The target was an acyl carrier protein from Paenibacillus.

Target sequence: MNQNNLSQDINIIRELISSLSEPSRSIDSITTELAIENDLGIDSLQFIRFILEAEERLNRNIFNVENIAEIVTVGDIFELIQK

Starting nanobody, numbered sequentially along the chain: QVQLQESGGGLVQAGGSLRLSCAGSGRFSSAINVAWFRQAPGKEREFVSSIIFKKDMTVYRDSVKGRFTIARDNAANAVYLQMNSLKPEDTAVYYCAAETRDDRDPYWGQGTQVTVSS

Structure prediction before any mutation:
């Protein structure tokens, strides 16, 4: 995977998180340490929407039962898409 | 344009079982997932379980994993929550919710009461 494709995938993920967060955040403020629920306000229903839209936009099968249970932060998501 | 109706709640002794049903009508075929939530008096509504149709994937709150099973019945336009080994702390009003691809807000049922006595 070249760095330009990974960089584009990361920006797509930031865009999705920005659109689903409560309160809303700019794409540039979506940093790796932020907690999906506690910091970004993305609840369980919005997180299901996120995983479906992310896989569609990236055209990749990324998320499964085991790994979604371990996602706490934005950084956890970035680690999954780098594999 | 999705309508949801929960049923199957009631009073049961601890250790018992109940099966909740979430019957969908209207444009229910456009749902991308169905989830169960519950709310006890004086507490915030909390996630229980979901089924994500495209991925054929089920998700459970940790405290119910191994005791509750969510399943879809396409022929009946319904989603079920089988609840086994019930505990008093499972007492709540249970709601189903459906998300669709095109609507930002989910559709909610009216809820069904589950009461688990010791």
């Amino acid at each position: 995977m070249n760095q330009n494709n990974l960089s584009q995938d990361i920006n797509i993920i930031r865009e999705l998180i920005s659109s689903l967060s409560e309160p809303s955040r700019s794409i540039d403020s979506i940093t790796t340490e932020l907690a999906i629920e506690n910091d970004l306000g993305i609840d369980s229903l919005q997180f299901i929407r996120f995983i479906l839209e992310a896989e569609e936009r990236l055209n990749r099968n990324i998320f499964n039962v085991e790994n979604i249970a371990e996602i706490v932060t934005v950084g956890d998501i970035f680690e999954l898409i780098q594999k | 344009q999705v309508q949801l109706q929960e049923s199957g709640g009631g009073l049961v002794q601890a250790g018992g079982s109940l099966r909740l049903s979430c019957a969908g009508s209207g444009r229910f075929s456009s749902a991308i997932n169905v989830a169960w939530f519950r709310q006890a008096p004086g507490k915030e509504r909390e996630f229980v379980s979901s089924i994500i149709f495209k991925k054929d994937m089920t998700v459970y709150r940790d405290s119910v994993k191994g005791r509750f099973t969510i399943a879809r019945d396409n022929a009946a336009n319904a989603v079920y929550l089988q609840m086994n080994s019930l505990k008093p702390e499972d007492t709540a009003v249970y709601y189903c919710a459906a998300e669709t691809r095109d609507d930002r807000d989910p559709y909610w049922g009216q809820g069904t009461q589950v009461t688990v006595s010791s």

All structures and binding effects described here were computed, and however plausible, none was measured.

## Trial 1: I52W

The first mutation, I52W, replaced a CDR2 isoleucine that rested against the target's Ile48 and Leu52. The variant was predicted to bind far more weakly than the starting nanobody, which remained the working design. It could not be placed reliably on the target, perhaps because an indole ring was too large for this spot.

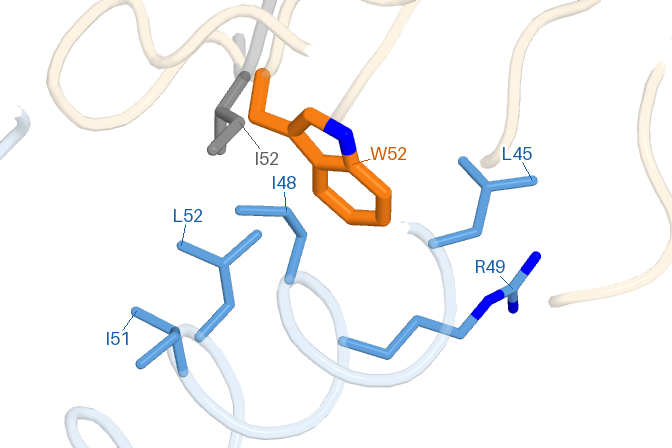
I52W near target Ile48, Ile51 and Leu52, with the old side chain gray, the new one orange and target residues blue. These views use one predicted model apiece and draw its polar contacts as dashes; the text goes by what most predictions agree on, which may be fewer bonds.

## Trial 2: I52V

I52V shortened the same side chain by one carbon. Predicted affinity was neither raised nor lowered, and isoleucine stayed. Valine still reached target Ile48 and Leu52, suggesting that either compact, branched side chain could cover this hydrophobic patch.

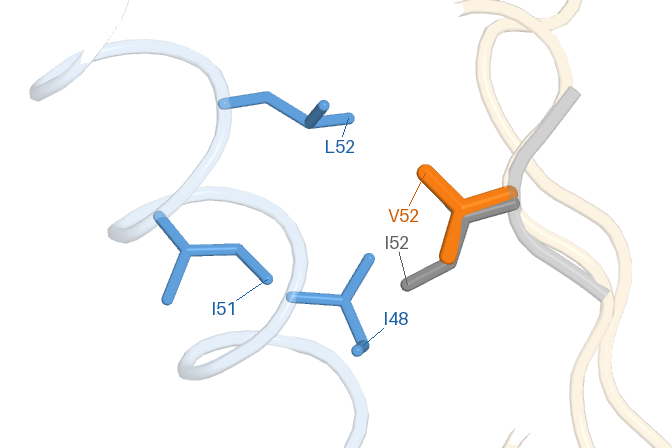
I52V beside target Ile48, Ile51 and Leu52.

## Trial 3: N33D

In CDR1, Asn33 lay against target Ile48. N33D made the modelled interaction neither stronger nor weaker and was not kept. Aspartate, nearly identical in shape, preserved the contact, so size may have mattered more than charge here.

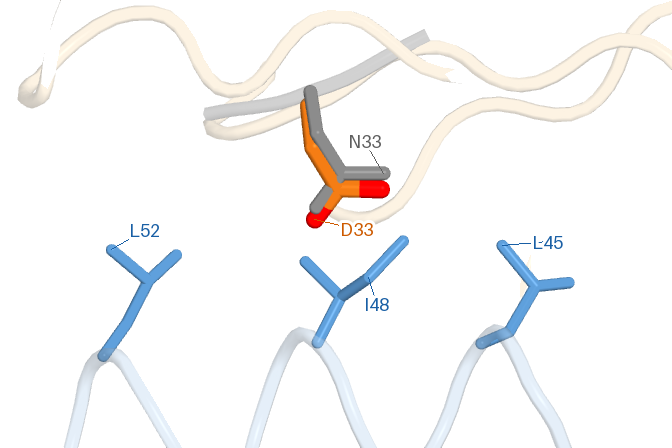
N33D with target Leu45, Ile48 and Leu52.

## Trial 4: R104D

R104D reversed the charge of a CDR3 arginine that only grazed target Ser19, Gln46 and Arg49. It was predicted to be neutral for binding, and arginine was retained. Aspartate merely brushed Arg49; in this design, the position apparently had little to lose.

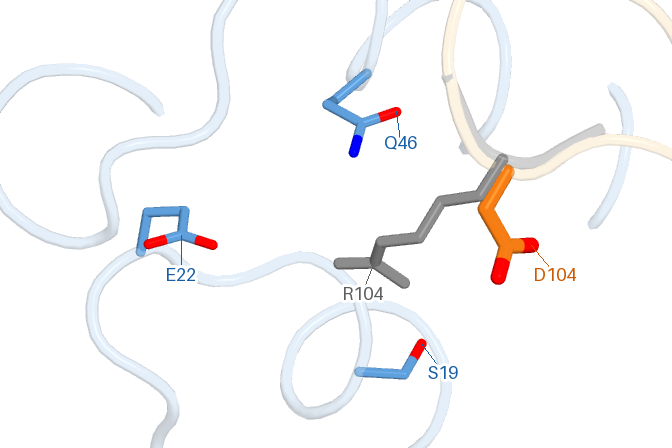
R104D near target Ser19, Glu22 and Gln46.

## Trial 5: D103E and P106Y

D103E and P106Y both altered CDR3, where Asp103 hydrogen-bonded through its backbone to target Arg49 and Pro106 leaned on target Leu45. Compared with the working design, the pair produced looser predicted binding and was dropped. No dependable binding arrangement emerged. Replacing a rigid proline might have reshaped the loop, but the two effects could not be separated.

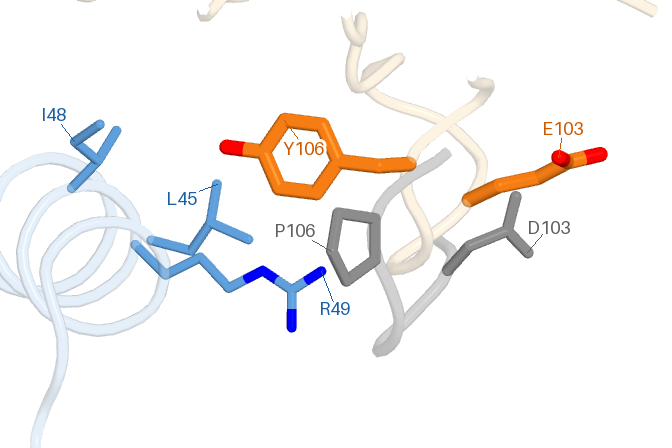
P106Y and D103E with target Leu45, Ile48 and Arg49.

## Trial 6: T58A and E99L

T58A trimmed a CDR2 residue that skimmed target Val65. E99L replaced a CDR3 glutamate that touched target Leu45 and formed a salt bridge with Arg49. The calculations indicated that the pair favored complex formation, and this variant became the working design.

Ala58 remained peripheral, while Leu99 nestled against Leu45, Gln46 and Arg49. The backbone of binder Arg104 also gained hydrogen bonds to Gln46 and Arg49. Nonpolar contact and a better-seated loop may have outweighed the lost salt bridge, although neither mutation was tested alone.

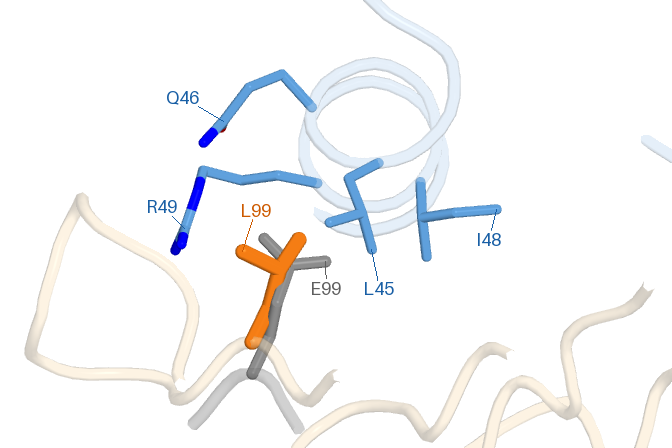
E99L among target Leu45, Gln46, Ile48 and Arg49.

## Trial 7: R101L and P106T

R101L changed a CDR3 arginine that now only brushed target Arg49, and P106T replaced the proline against Leu45. The variant's predicted binding fell short of the working design's, so it was set aside.

Leu101 met target Glu53, Thr106 still touched Leu45, and binder Lys54 gained a salt bridge to Glu56. However, Arg104 lost its backbone hydrogen bond to Gln46. A shifted loop or the missing positive charge could have outweighed the new contacts.

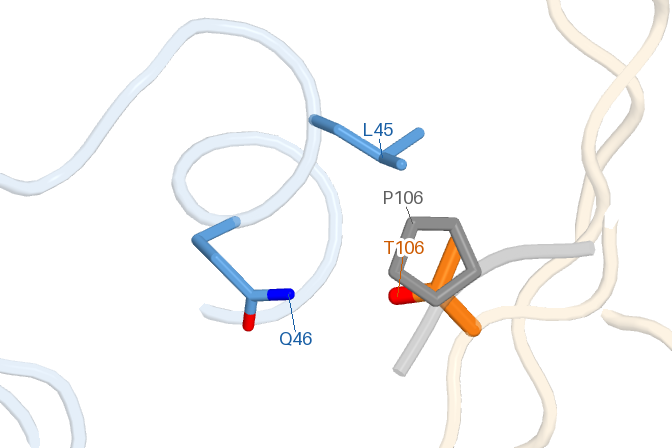
P106T beside target Leu45 and Gln46.

## Trial 8: L99I and P106W

L99I and P106W changed two binder residues that contacted target Leu45, with Leu99 also reaching Gln46 and Arg49. Predicted affinity was sharply lowered, and neither was kept. The complex could not be modelled with confidence. Tryptophan's bulk, isoleucine's branching near the backbone, or both might have disturbed the fit.

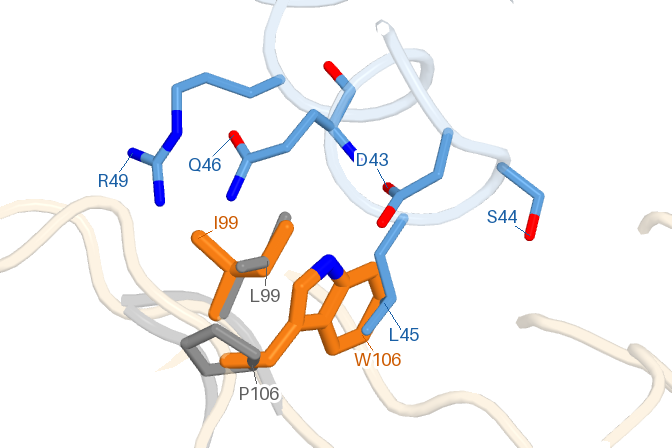
L99I and P106W laid onto the earlier design's pose, near target Ser44, Leu45, Gln46 and Arg49.

## Trial 9: R101D

R101D reversed the charge of the arginine that grazed target Arg49. It made the predicted interaction weaker and was rejected. Aspartate held no lasting target contact, and so small a contact change explained little. Arg101 had paired with target Glu56 in the starting design, however, so a positive charge may have suited this acidic neighborhood.

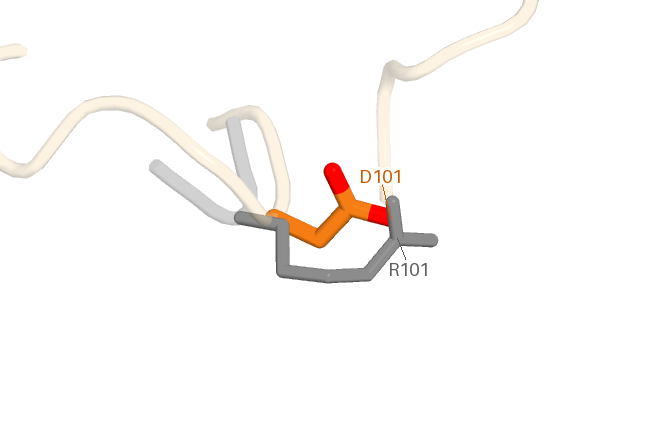
R101D, with no target residue close enough to be drawn.

## Trial 10: I52R

I52R put a long, charged side chain where isoleucine met target Ile48 and Leu52. It was predicted to be highly detrimental to binding, and isoleucine stayed. As with tryptophan, no reliable placement was found. The patch seemed to need something both compact and nonpolar.

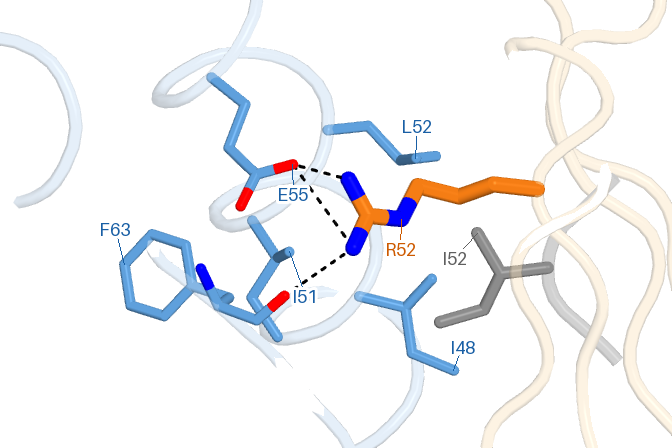
I52R near target Ile48, Leu52, Glu55 and Phe63.

## Trial 11: L99A and R104N

L99A shrank the leucine lying against target Leu45, Gln46 and Arg49, and R104N replaced an arginine that had become well connected. Besides its backbone bonds to Gln46 and Arg49, Arg104 formed a salt bridge with target Glu22 and a hydrogen bond to the Ser19 backbone.

The pair produced much looser predicted binding and was discarded. Ala99 scarcely reached Leu45, and Asn104 only skimmed Gln46 and Arg49. Either loss could have mattered, since Arg104's tolerance of change in trial 4 predated these interactions.

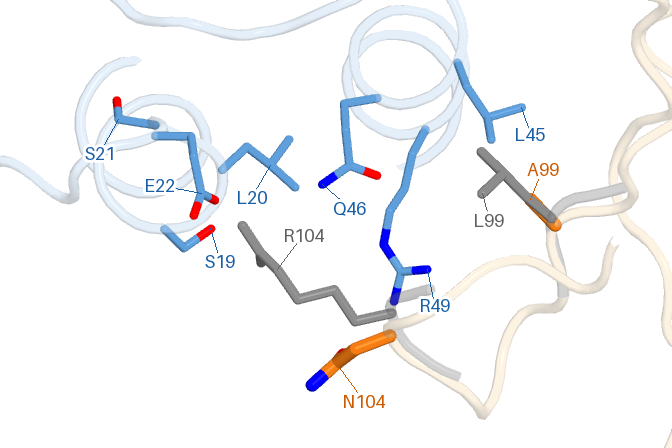
R104N and L99A with target Ser19, Glu22, Leu45, Gln46 and Arg49.

## Trial 12: M57W and L99R

M57W enlarged a CDR2 methionine that lay across target Asn64, Val65 and Ile68, while L99R put a charge in place of the leucine contacting Leu45, Gln46 and Arg49. The calculations indicated that the pair strongly disfavored complex formation, and both were dropped. No trustworthy complex emerged. Tryptophan might have fitted less readily than flexible methionine, or Arg99 might have repelled target Arg49.

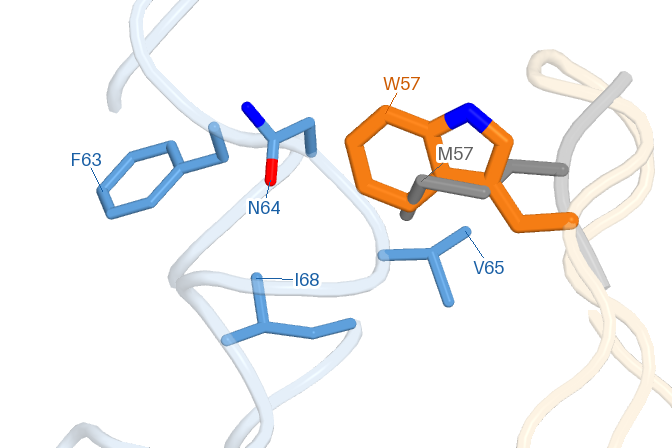
M57W beside target Phe63, Asn64, Val65 and Ile68.

## Trial 13: N33F

N33F placed an aromatic ring where asparagine touched target Ile48. The variant was predicted to bind far less well than the working design and was not kept. Phe33 reached both Ile48 and Leu45, but binder Leu99 lost Leu45. The ring appeared to gain its contact by displacing another.

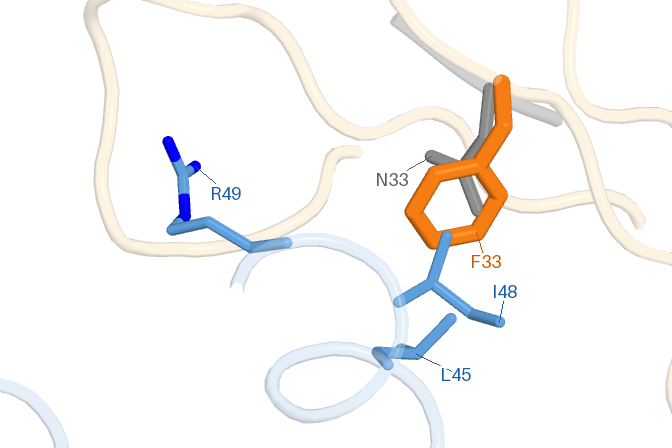
N33F with target Leu45, Ile48 and Arg49.

## Trial 14: N33W

N33W set a still larger ring at the same Ile48 contact. Predicted affinity was greatly lowered, so asparagine remained. Trp33 touched target Leu45 and Ile48, but Leu99 again lost Leu45, framework Phe47 lost target Ser44, and Arg104 lost its bond to Ser19. The extra bulk probably pried the surfaces apart.

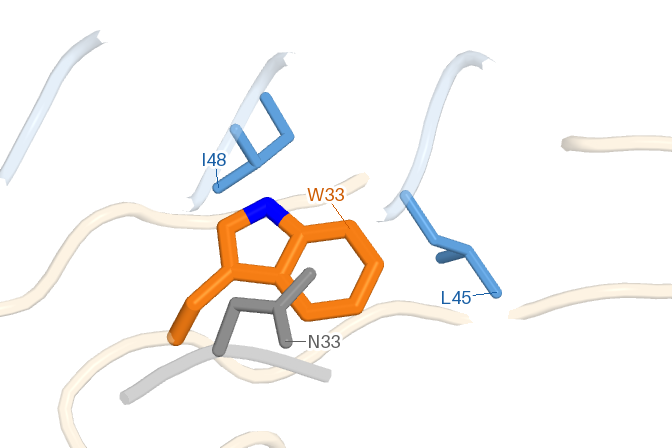
N33W beside target Leu45 and Ile48.

## Trial 15: K55N

K55N replaced a CDR2 lysine that lay along target Leu52 and Glu55, formed a salt bridge with Glu55, and hydrogen-bonded to Asn61 and the Phe63 backbone. It made the modelled interaction far weaker and was rejected. Asn55 kept no steady contact, and Arg104 lost its backbone bond to Arg49. Asparagine presumably lacked the reach and charge to hold this network together.

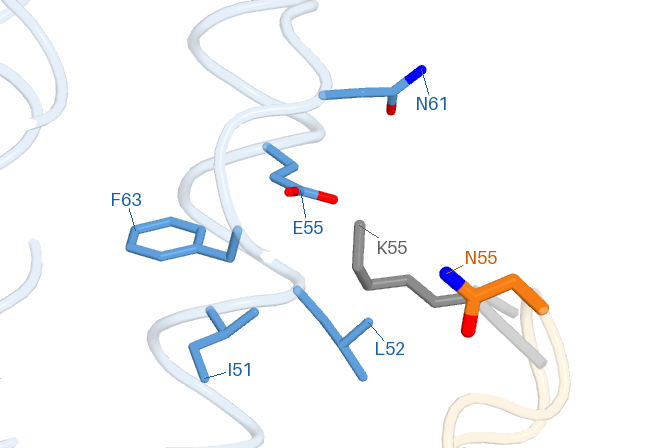
K55N near target Leu52, Glu55, Asn61 and Phe63.

## Trial 16: L99Y

L99Y alone changed the leucine against target Leu45, Gln46 and Arg49. It was predicted to be very detrimental to binding, and leucine stayed. Tyrosine touched Leu45 and Gln46 but not Arg49, while Arg104 lost its backbone bond to Gln46. The large, flat ring likely kept CDR3 from settling closely.

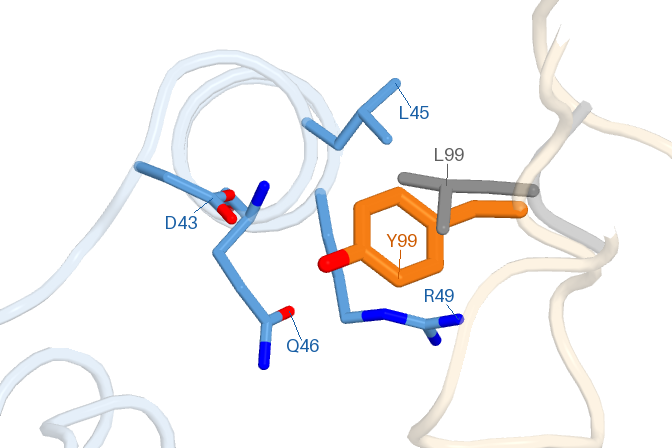
L99Y among target Asp43, Leu45, Gln46 and Arg49.

## Trial 17: N33T

N33T put a small, branched residue in place of the asparagine against target Ile48. It produced tighter predicted binding and was carried into the working design. Thr33 touched the same residue, so the contacts did not explain the gain. Its methyl group may have suited Ile48 better than asparagine or aspartate did, without the crowding of a ring.

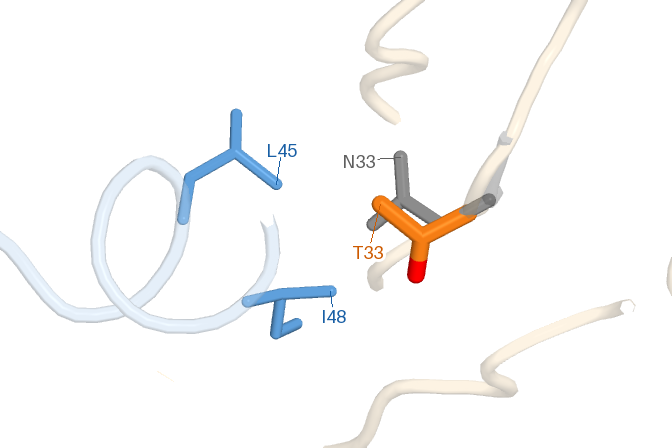
N33T beside target Leu45 and Ile48.

## Trial 18: T33N and L99Q

T33N restored asparagine at the Ile48 contact, and L99Q made the residue against target Leu45, Gln46 and Arg49 polar. The calculations indicated that the pair disfavored complex formation, so the working design stood.

Asn33 still touched Ile48. Gln99 contacted Leu45 and hydrogen-bonded to its backbone, but lost Gln46 and Arg49, and Arg104's backbone bonds to both disappeared. Undoing N33T could itself have explained the decline, leaving glutamine's share uncertain.

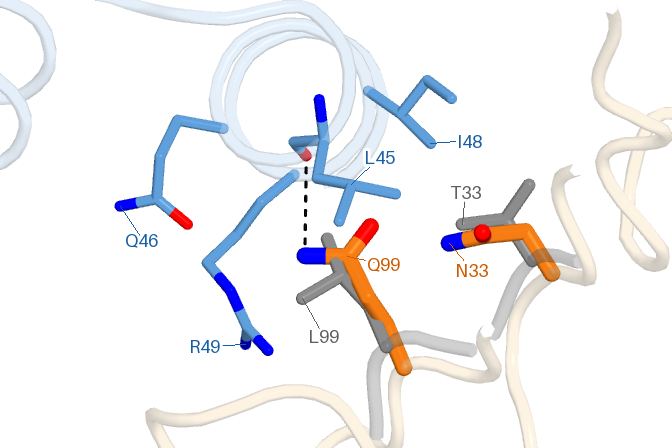
L99Q and T33N with target Leu45, Gln46, Ile48 and Arg49.

## Trial 19: A31V and D102E

A31V in CDR1 and D102E in CDR3 changed residues with no persistent target contact. The variant's predicted binding paralleled the working design's, and neither was adopted. Both new side chains also stayed clear of the target, which probably explained the indifference.

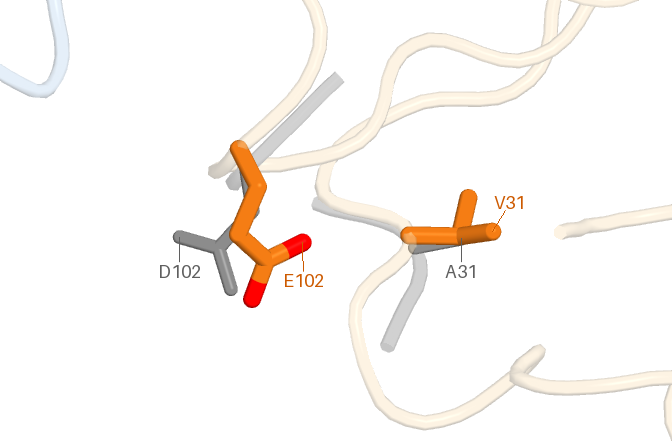
A31V and D102E, with no target residue near enough to be drawn.

## The final design and the target's preferences

The best design carried N33T, T58A and E99L. It was predicted to bind far better than the starting nanobody, with moderate confidence in the modelled interface.

Final sequence: QVQLQESGGGLVQAGGSLRLSCAGSGRFSSAITVAWFRQAPGKEREFVSSIIFKKDMAVYRDSVKGRFTIARDNAANAVYLQMNSLKPEDTAVYYCAALTRDDRDPYWGQGTQVTVSS

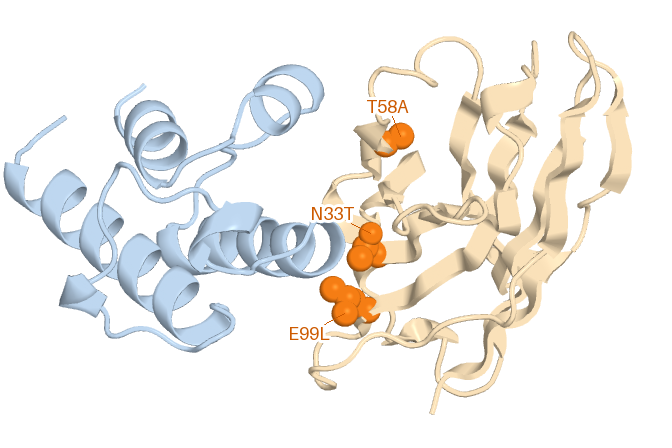
The whole final complex, with the target pale blue, the binder pale orange and side chains that differ from the start as orange spheres.

The predictions favored closely fitted nonpolar contacts along the target helix bearing Leu45, Ile48 and Leu52. That meant threonine at binder position 33, isoleucine or valine at 52, and leucine at 99. Phe37 and Pro106 also covered Leu45, Phe47 met Ser44, and Met57 lay across Asn64, Val65 and Ile68, though none of these was varied alone.

Around this core, the models favored long, positive side chains: Lys55 reaching target Glu55, Asn61 and Phe63, and Arg101, which again paired with Glu56 in the final complex. They also favored a CDR3 shape that let the backbone of residues 100, 101, 103 and 104 hydrogen-bond to Arg49, with 104 also holding Gln46.

The changes to avoid, by these predictions, were aromatic rings at 33, 52 or 99, arginine at 52, asparagine at 55 and aspartate at 101. Replacing Pro106 also looked risky, although it was only tried alongside other mutations.